# A minibinder against a DUF2750 protein

The starting design was a 93-residue minibinder that met its target with three strands and a helix. The target was a DUF2750 domain-containing protein from Motiliproteus sp. MSK22-1, possibly just one domain of it.

Target sequence: MPYRLEDGQLESLLALSSEERYRHFLEKVADWEQLWGARDEQGWLVQATSTNQAYISLWPHPAFATDAIRRHFPGNFEEEIDFEYLLNEWLPLLKQENIKISIFPDRQWHSVLVDVEKFESDLRQEMKKYQ

Starting binder: DEDIFYVSALFERRDDDDEDDDDIIRRAIRFAERAVNRVERENGANYRIRYIYIRRVRVDDDDDDDSSVWYIVYVVLVRDDDDDDDDDVDVFN

Structure prediction before any mutation:
């Protein structure tokens, strides 16, 4: 179950800069061990930049993802990724395949785009605060 | 305004171990058809599937039978040419 998110928090957090949303993502995911990606019935959405850099998008709460997905990728939906599965299966896969991570996109799908190695390092550093 | 679109997805192997090549191809075609519909809607033009490329990827981080199999699906969509008298969609593994 997602952590409680009040209506005013939804809009104020989406209005943060991409860098501020990145820090917020790390804080929430390290604390709650919950995150969401975008997918359809067949598989997880992979996007590419104009220079052909592949990436996937992740959110710390499904409410942040709903409007962005509905607006840009109708037929797709947010789905939770198990935290241990992220660490043990997703991150090695993404690193091996040179797929970057779009962290906490806003409704226009703007976000920090981060290398898997940097993301894992930042996340594990944040996780130390909860041990 | 674009003549070519590239779309991609990551597929997990479904829970059953018996998902065969035909099952994966069917999933990829369904994904590609949804992508055509979206791209046509967003661009106000007709597109067709030119290629579907499926790459099988193994991720082996554990020393037991928990090795994961994933597929990366790449779809190439091209603007539909009304004077074309042939459809040459190909699916690759």
């Amino acid at each position: 179950m997602p952590y409680r998110l009040e209506d005013g928090q939804l809009e104020s957090l989406l209005a943060l800069s991409s860098e501020e949303r990145y820090r917020h993502f790390l804080e929430k995911v390290a604390d709650w061990e919950q995150l969401w990606g975008a997918r359809d019935e067949q598989g997880w959405l992979v996007q590419a930049t104009s220079t052909n850099q592949a990436y996937i998008s992740l959110w710390p709460h499904p409410a942040f993802a709903t409007d962005a997905i509905r607006r840009h990728f109708p037929g797709n939906f947010e789905e939770e990724i198990d935290f241990e599965y992220l660490l043990n299966e997703w991150l090695p896969l993404l690193k091996q395949e040179n797929i970057k991570i779009s962290i906490f996109p806003d409704r226009q799908w703007h976000s920090v785009l981060v290398d898997v190695e940097k993301f894992e390092s930042d996340l594990r550093q944040e996780m130390k605060k909860y041990q | 305004d674009e003549d070519i679109f590239y779309v991609s997805a990551l597929f997990e192997r479904r829970d059953d171990d018996d998902e065969d090549d035909d099952d994966i191809i069917r999933r990829a075609i369904r994904f590609a058809e949804r992508a055509v519909n979206r791209v046509e809607r967003e661009n106000g033009a007709n597109y067709r599937i030119r290629y579907i490329y499926i790459r099988r990827v193994r991720v082996d981080d554990d020393d037991d039978d928990d090795s994961s199999v994933w597929y990366i699906v790449y779809v190439v969509l091209v603007r539909d040419d009304d004077d074309d008298d042939d459809d040459d969609v190909d699916v690759f593994n």

The binder's first strand paired with a target strand at Trp44 and Val46. Its helix lay against the target's Asp40, Gln42 and Phe73, while its second and third strands covered a helical surface running from Tyr85 to Glu97. All structures and outcomes here were computational predictions, and none came from an assay. Each mutant was made from the best design so far, and mutations always refer to binder residues.

## The paired strand and its surroundings

If Ala9→Trp with Ser68→Lys were tested, it was predicted to come out far behind the starting design. Ala9, on the first strand, had only grazed the target's Trp44 and Val46, and Ser68, on the third, had hydrogen-bonded to target Glu89. The mutant had no reliable placement. A bulky indole may have crowded the paired strands, or lysine may have been too long to replace serine.

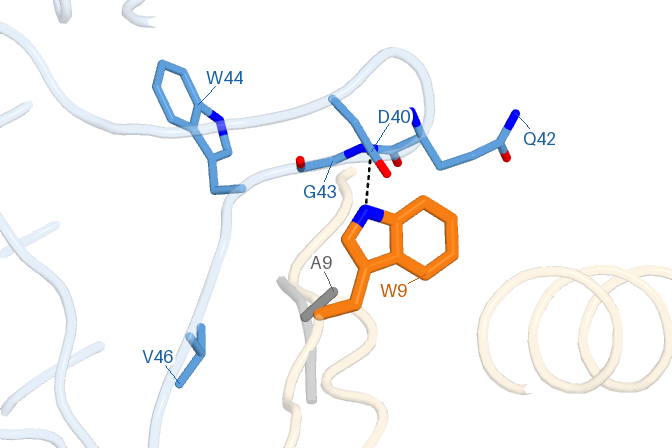
Ala9→Trp near target Trp44 and Val46, with the old side chain gray, the new one orange and target residues blue. Only one of the repeated predictions is pictured each time, with dashes for its possible hydrogen bonds; the description keeps to bonds found in a majority of the models.

Glu12→Arg with Glu42→Ile seemed to hurt badly in the prediction, leaving no dependable pose. Glu12, on the first strand, had formed a salt bridge with target Arg39 and a hydrogen bond with Tyr85, whereas the binder's helical Glu42 had only brushed target His72. Placing a positive charge beside Arg39 was the likelier problem.

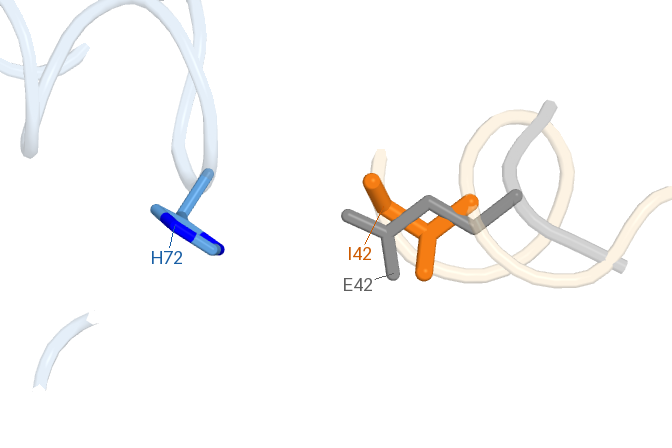
Glu42→Ile beside target His72, overlaid on the earlier pose.

For the Leu10→Asp and Arg55→Met mutant, predicted binding strength shrank sharply. Leu10 had paired its backbone with target Trp44 and laid its side chain against Val46 and Leu93. Arg55, on the second strand, had made a salt bridge with target Glu97. No convincing complex emerged, plausibly because aspartate is costly to bury among hydrophobic groups and methionine cannot form an ion pair.

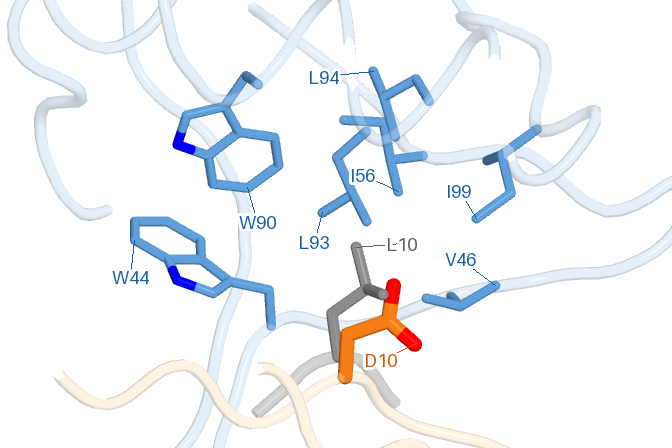
Leu10→Asp among target Trp44, Val46, Trp90 and Leu93, overlaid on the earlier pose.

Predicted affinity following Ser8→Gly and Phe11→Thr fell far below that of the starting design. Ser8 had rested against target Val46 and shared backbone hydrogen bonding with it, and Phe11 had covered Gln42 and Gly43. The mutant could not be positioned with confidence. Glycine may have loosened the strand, and threonine offered much less covering surface than a ring.

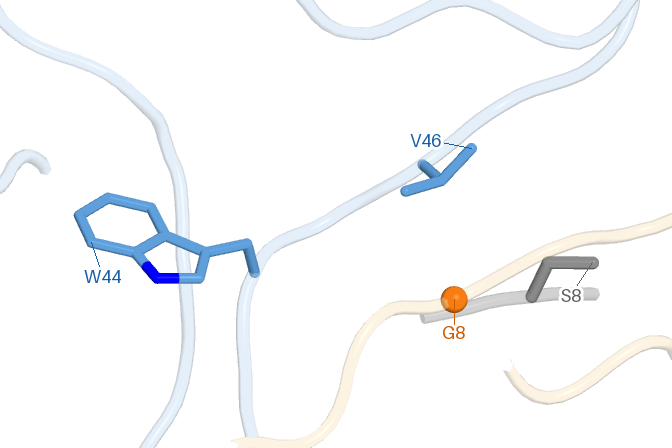
Ser8→Gly beside target Trp44 and Val46.

## The binder's helix and the region around target Gln42

If Phe5→Val with Phe31→Tyr were tested, it was expected to come out ahead of the starting design, so both mutations were kept. Position 5, on the first strand, had no lasting target contact with either residue. In the helix, Tyr31 lay against target Gln42 as phenylalanine had, while the binder's Arg27 came close to the like-charged target Arg39. A hydroxyl might suit this polar region, but the contacts did not explain the gain.

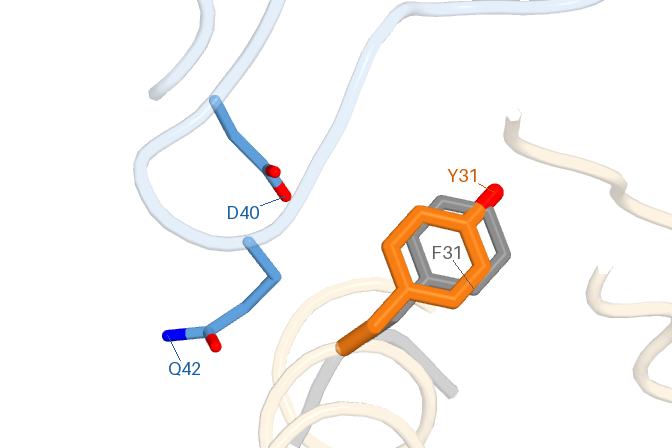
Phe31→Tyr beside target Asp40 and Gln42.

Arg34→Tyr with Val57→Ala seemed to do great harm to modelled binding. In the best design so far, the helix's Arg34 only skimmed target Glu41, but Val57, on the second strand, sat against Leu93 and Glu97. The mutant yielded no trustworthy pose. Alanine may have left a gap over Leu93, and tyrosine removed a positive charge near an acidic loop.

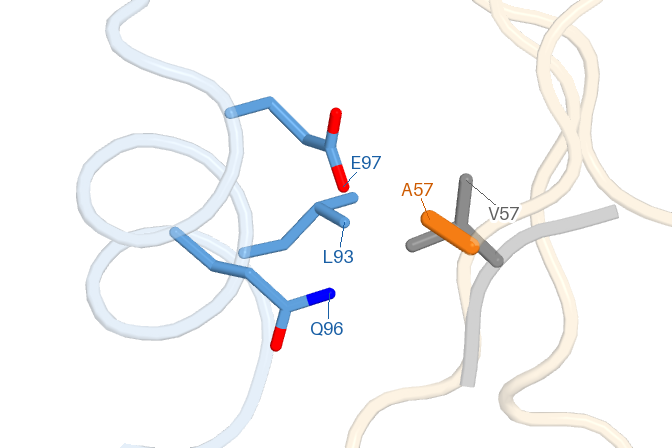
Val57→Ala opposite target Leu93, Gln96 and Glu97.

For the Glu12→Arg and Arg27→Lys mutant, computed binding strength dropped steeply, and its placement was uncertain. Glu12 had by now been hydrogen-bonding to target Trp44 and Tyr85. Arg27, in the helix, had lain along target Gln42 and bonded to its backbone. Both mutants carrying Arg12 had fared very poorly, suggesting that this site preferred a hydrogen-bond acceptor, although each carried a second mutation.

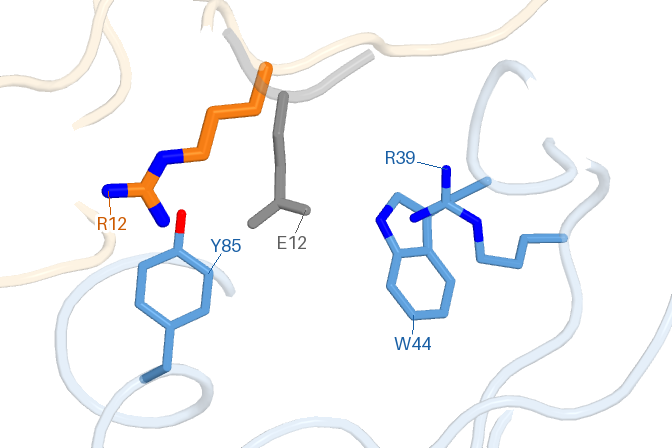
Glu12→Arg among target Arg39, Trp44 and Tyr85, overlaid on the earlier pose.

Modelled affinity following Phe11→Trp and Asp61→Gln decreased relative to the best design so far. Trp11 still covered target Gln42 and Gly43, and Gln61 hydrogen-bonded to target Glu89 from a loop position that had been free. Despite some added packing elsewhere, the binder's Arg30 and Tyr31 lost their hold on Gln42. The larger ring may have nudged the helix away.

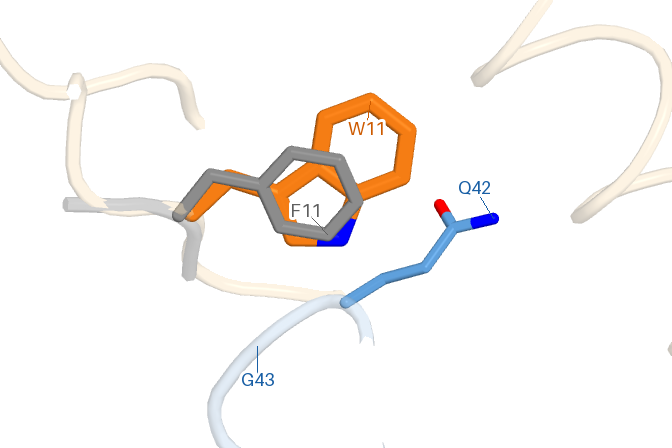
Phe11→Trp over target Gln42 and Gly43.

If Ala9→Gly with Tyr31→Phe were tested, it was predicted to finish far behind the best design so far. Position 9 remained marginal to the interface, Phe31 still met target Gln42, and the binder's Arg34 regained a salt bridge with target Asp40. However, Leu10 lost contact with target Val46. Glycine may have made the strand too flexible, though its effect could not be separated from that of losing the hydroxyl.

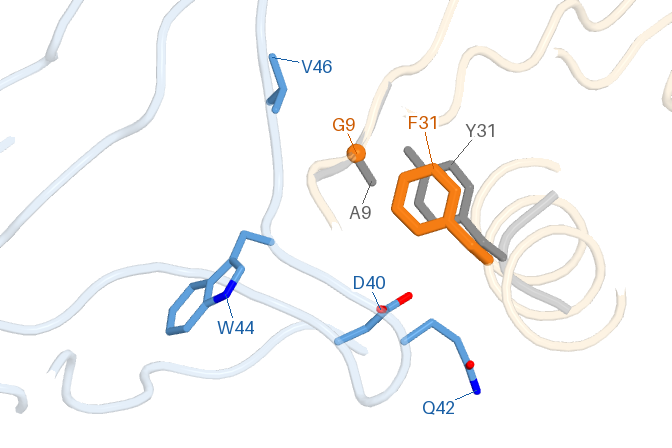
Tyr31→Phe and Ala9→Gly near target Asp40, Gln42, Trp44 and Val46.

## The helical surface around target Glu89 and Glu97

Arg55→Ser with Ser68→Thr seemed to weaken predicted binding severely, and no credible pose remained. Arg55 had paired with target Glu97, and Ser68 had bonded to Glu89. Serine at 55 lacked both charge and reach. Threonine kept a hydroxyl at 68, although its extra methyl group could have disturbed the geometry.

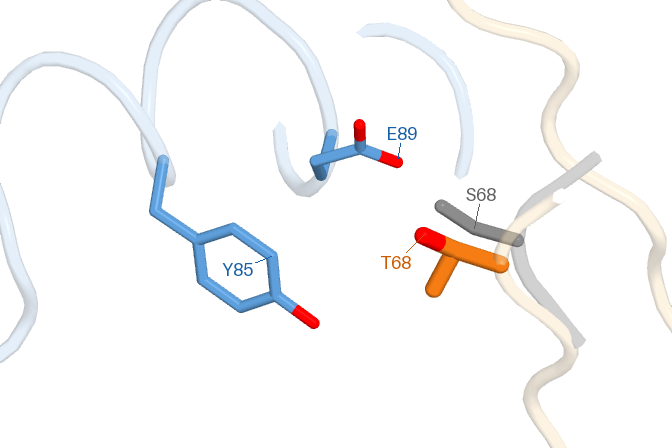
Ser68→Thr near target Tyr85 and Glu89.

For the Glu12→Tyr and Asp61→Arg mutant, predicted binding strength shrank greatly. Glu12 had bonded to target Trp44 and Tyr85, while Asp61 had no persistent partner. The mutant could not be placed reliably. Tyrosine, like arginine before it, probably could not reproduce the carboxylate's interactions, but the loop mutation may have contributed.

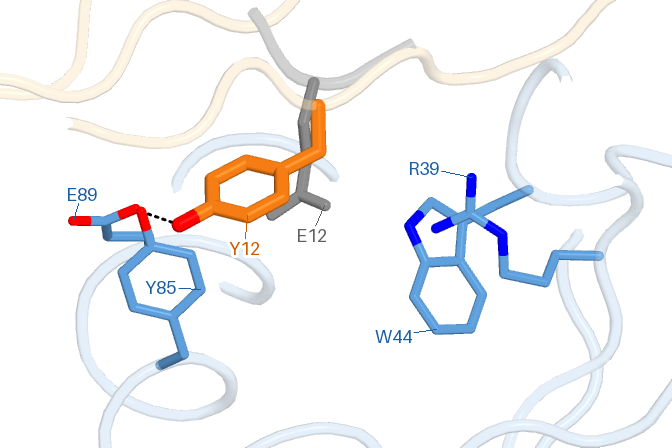
Glu12→Tyr among target Arg39, Trp44, Tyr85 and Glu89.

Computed affinity following Arg55→Lys and Asp61→Asn increased over the best design so far, and both were carried forward. Lys55 preserved the salt bridge to target Glu97 that methionine and serine could not offer. Asn61 gained a hydrogen bond to target Glu89, plausibly because an amide can donate to a carboxylate that aspartate would repel. Gln61 had made that bond in a weaker mutant, so the bond alone did not guarantee a gain.

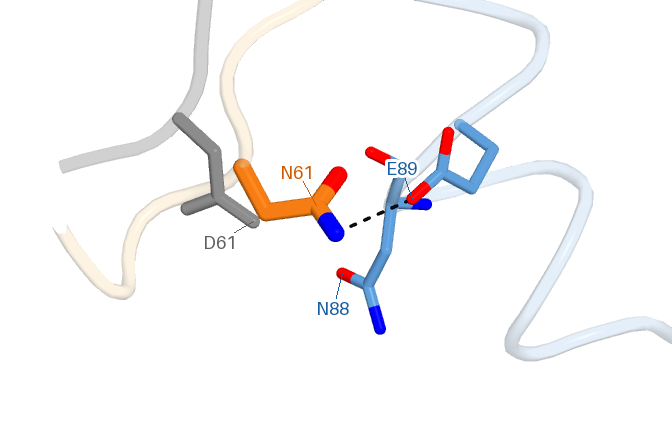
Asp61→Asn near target Asn88 and Glu89.

If Phe11→Ile with Ile72→Leu were tested, it was expected to fall far behind the best design so far. Ile11 kept contact with target Gln42 but lost Gly43. On the third strand, Leu72 retained target Glu97 and also reached Ile99, while the binder's Arg38 parted from target Pro74. A flat ring may have covered the target's glycine better than a branched chain could.

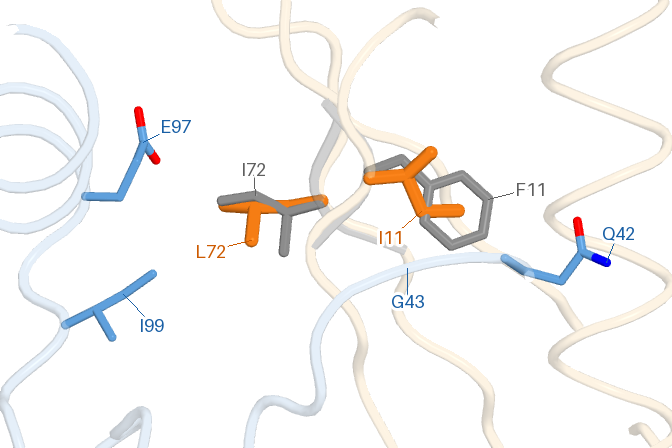
Ile72→Leu and Phe11→Ile near target Gln42, Gly43, Glu97 and Ile99.

Phe11→Ile with Val57→Ile also seemed very damaging to predicted binding. Ile11 now scarcely reached target Gln42 and Gly43, while Ile57 kept valine's contacts with Leu93 and Glu97. The binder's Ser68 switched from target Glu89 to Tyr85, and the bonds from Glu12 to target Trp44 and from Asn61 to Glu89 disappeared. Ile11, shared with the previous mutant, was the natural suspect, though it was never tried alone.

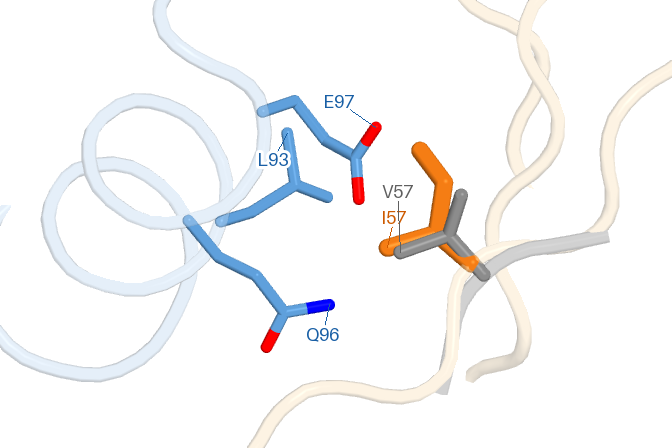
Val57→Ile opposite target Leu93, Gln96 and Glu97.

## The rim of the interface

For the Asp60→Arg and Asp62→Arg mutant, modelled binding strength declined. Neither loop aspartate had held a steady target contact. Arg60 grazed target Pro92, and Arg62 formed a salt bridge with target Glu120 but also approached Arg124. The binder's Glu12 lost its bond to target Trp44. That loss and the nearby like charge may have outweighed the new ion pair.

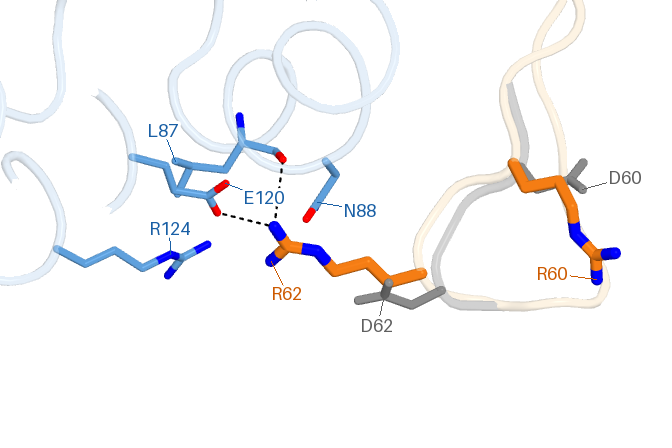
Asp62→Arg and Asp60→Arg near target Leu87, Asn88, Glu120 and Arg124.

Predicted affinity following Glu42→Leu and Val89→Ile rose above that of the best design so far, and both mutations were retained. The binder's Glu42 had only brushed target His72 and Pro74, whereas Leu42 settled against Pro74. Loop position 89 stayed without a regular partner. A nonpolar side chain on the proline ring was the likelier source of the gain. Isoleucine at 42 had been tried only alongside Arg12, which may have masked its effect.

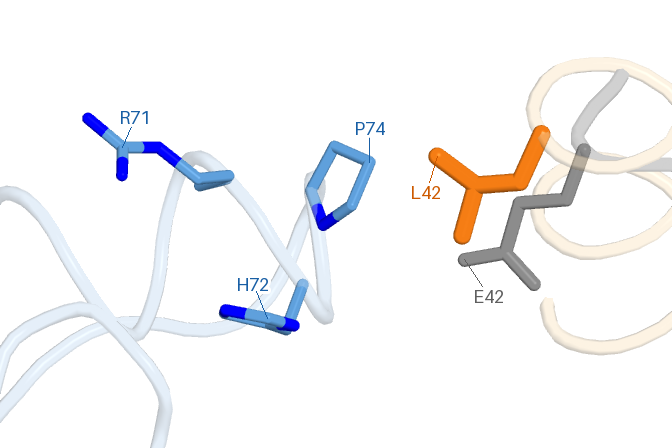
Glu42→Leu near target Arg71, His72 and Pro74.

## What the target favored

The best design overall carried Phe5→Val, Phe31→Tyr, Glu42→Leu, Arg55→Lys, Asp61→Asn and Val89→Ile. It was predicted to bind far better than the starting design, through a confidently modelled interface.

Final binder: DEDIVYVSALFERRDDDDEDDDDIIRRAIRYAERAVNRVERLNGANYRIRYIYIKRVRVDNDDDDDSSVWYIVYVVLVRDDDDDDDDDIDVFN

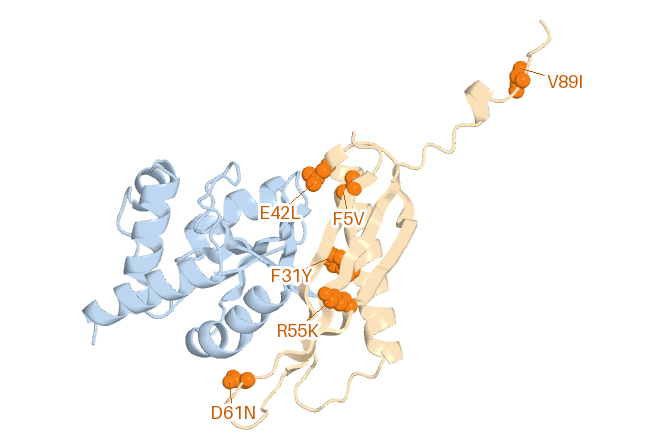
The final complex, with the target pale blue, the binder pale orange and side chains that differ from the start shown as orange spheres.

Because mutations came in pairs, preferences at single positions remained inferences. The predictions favored an intact first strand, with binder Ser8 and Leu10 paired to target Val46 and Trp44, and a small alanine between them. They favored phenylalanine at 11 over target Gln42 and Gly43, and glutamate at 12 to accept hydrogen bonds from Trp44 and Tyr85. The binder's helix held target Gln42 with Arg27, Arg30 and Tyr31, and met Pro74 with Arg38 and a nonpolar Leu42.

On the target's helical surface, the predictions favored hydrophobic cover of Leu93 by binder Leu10, Val57, Val59 and Trp70. They also favored a positive residue at 55 and Ile72 against target Glu97, and a small hydrogen-bond donor, Ser68, facing Glu89. A neutral amide suited position 61, although its bond to Glu89 was not among the final contacts.

The predictions argued against glycine in the paired strand, bulk at 9, charge at 10, replacing Phe11 or Glu12, removing the charge at 55, and adding arginines to the loop at 60 to 62.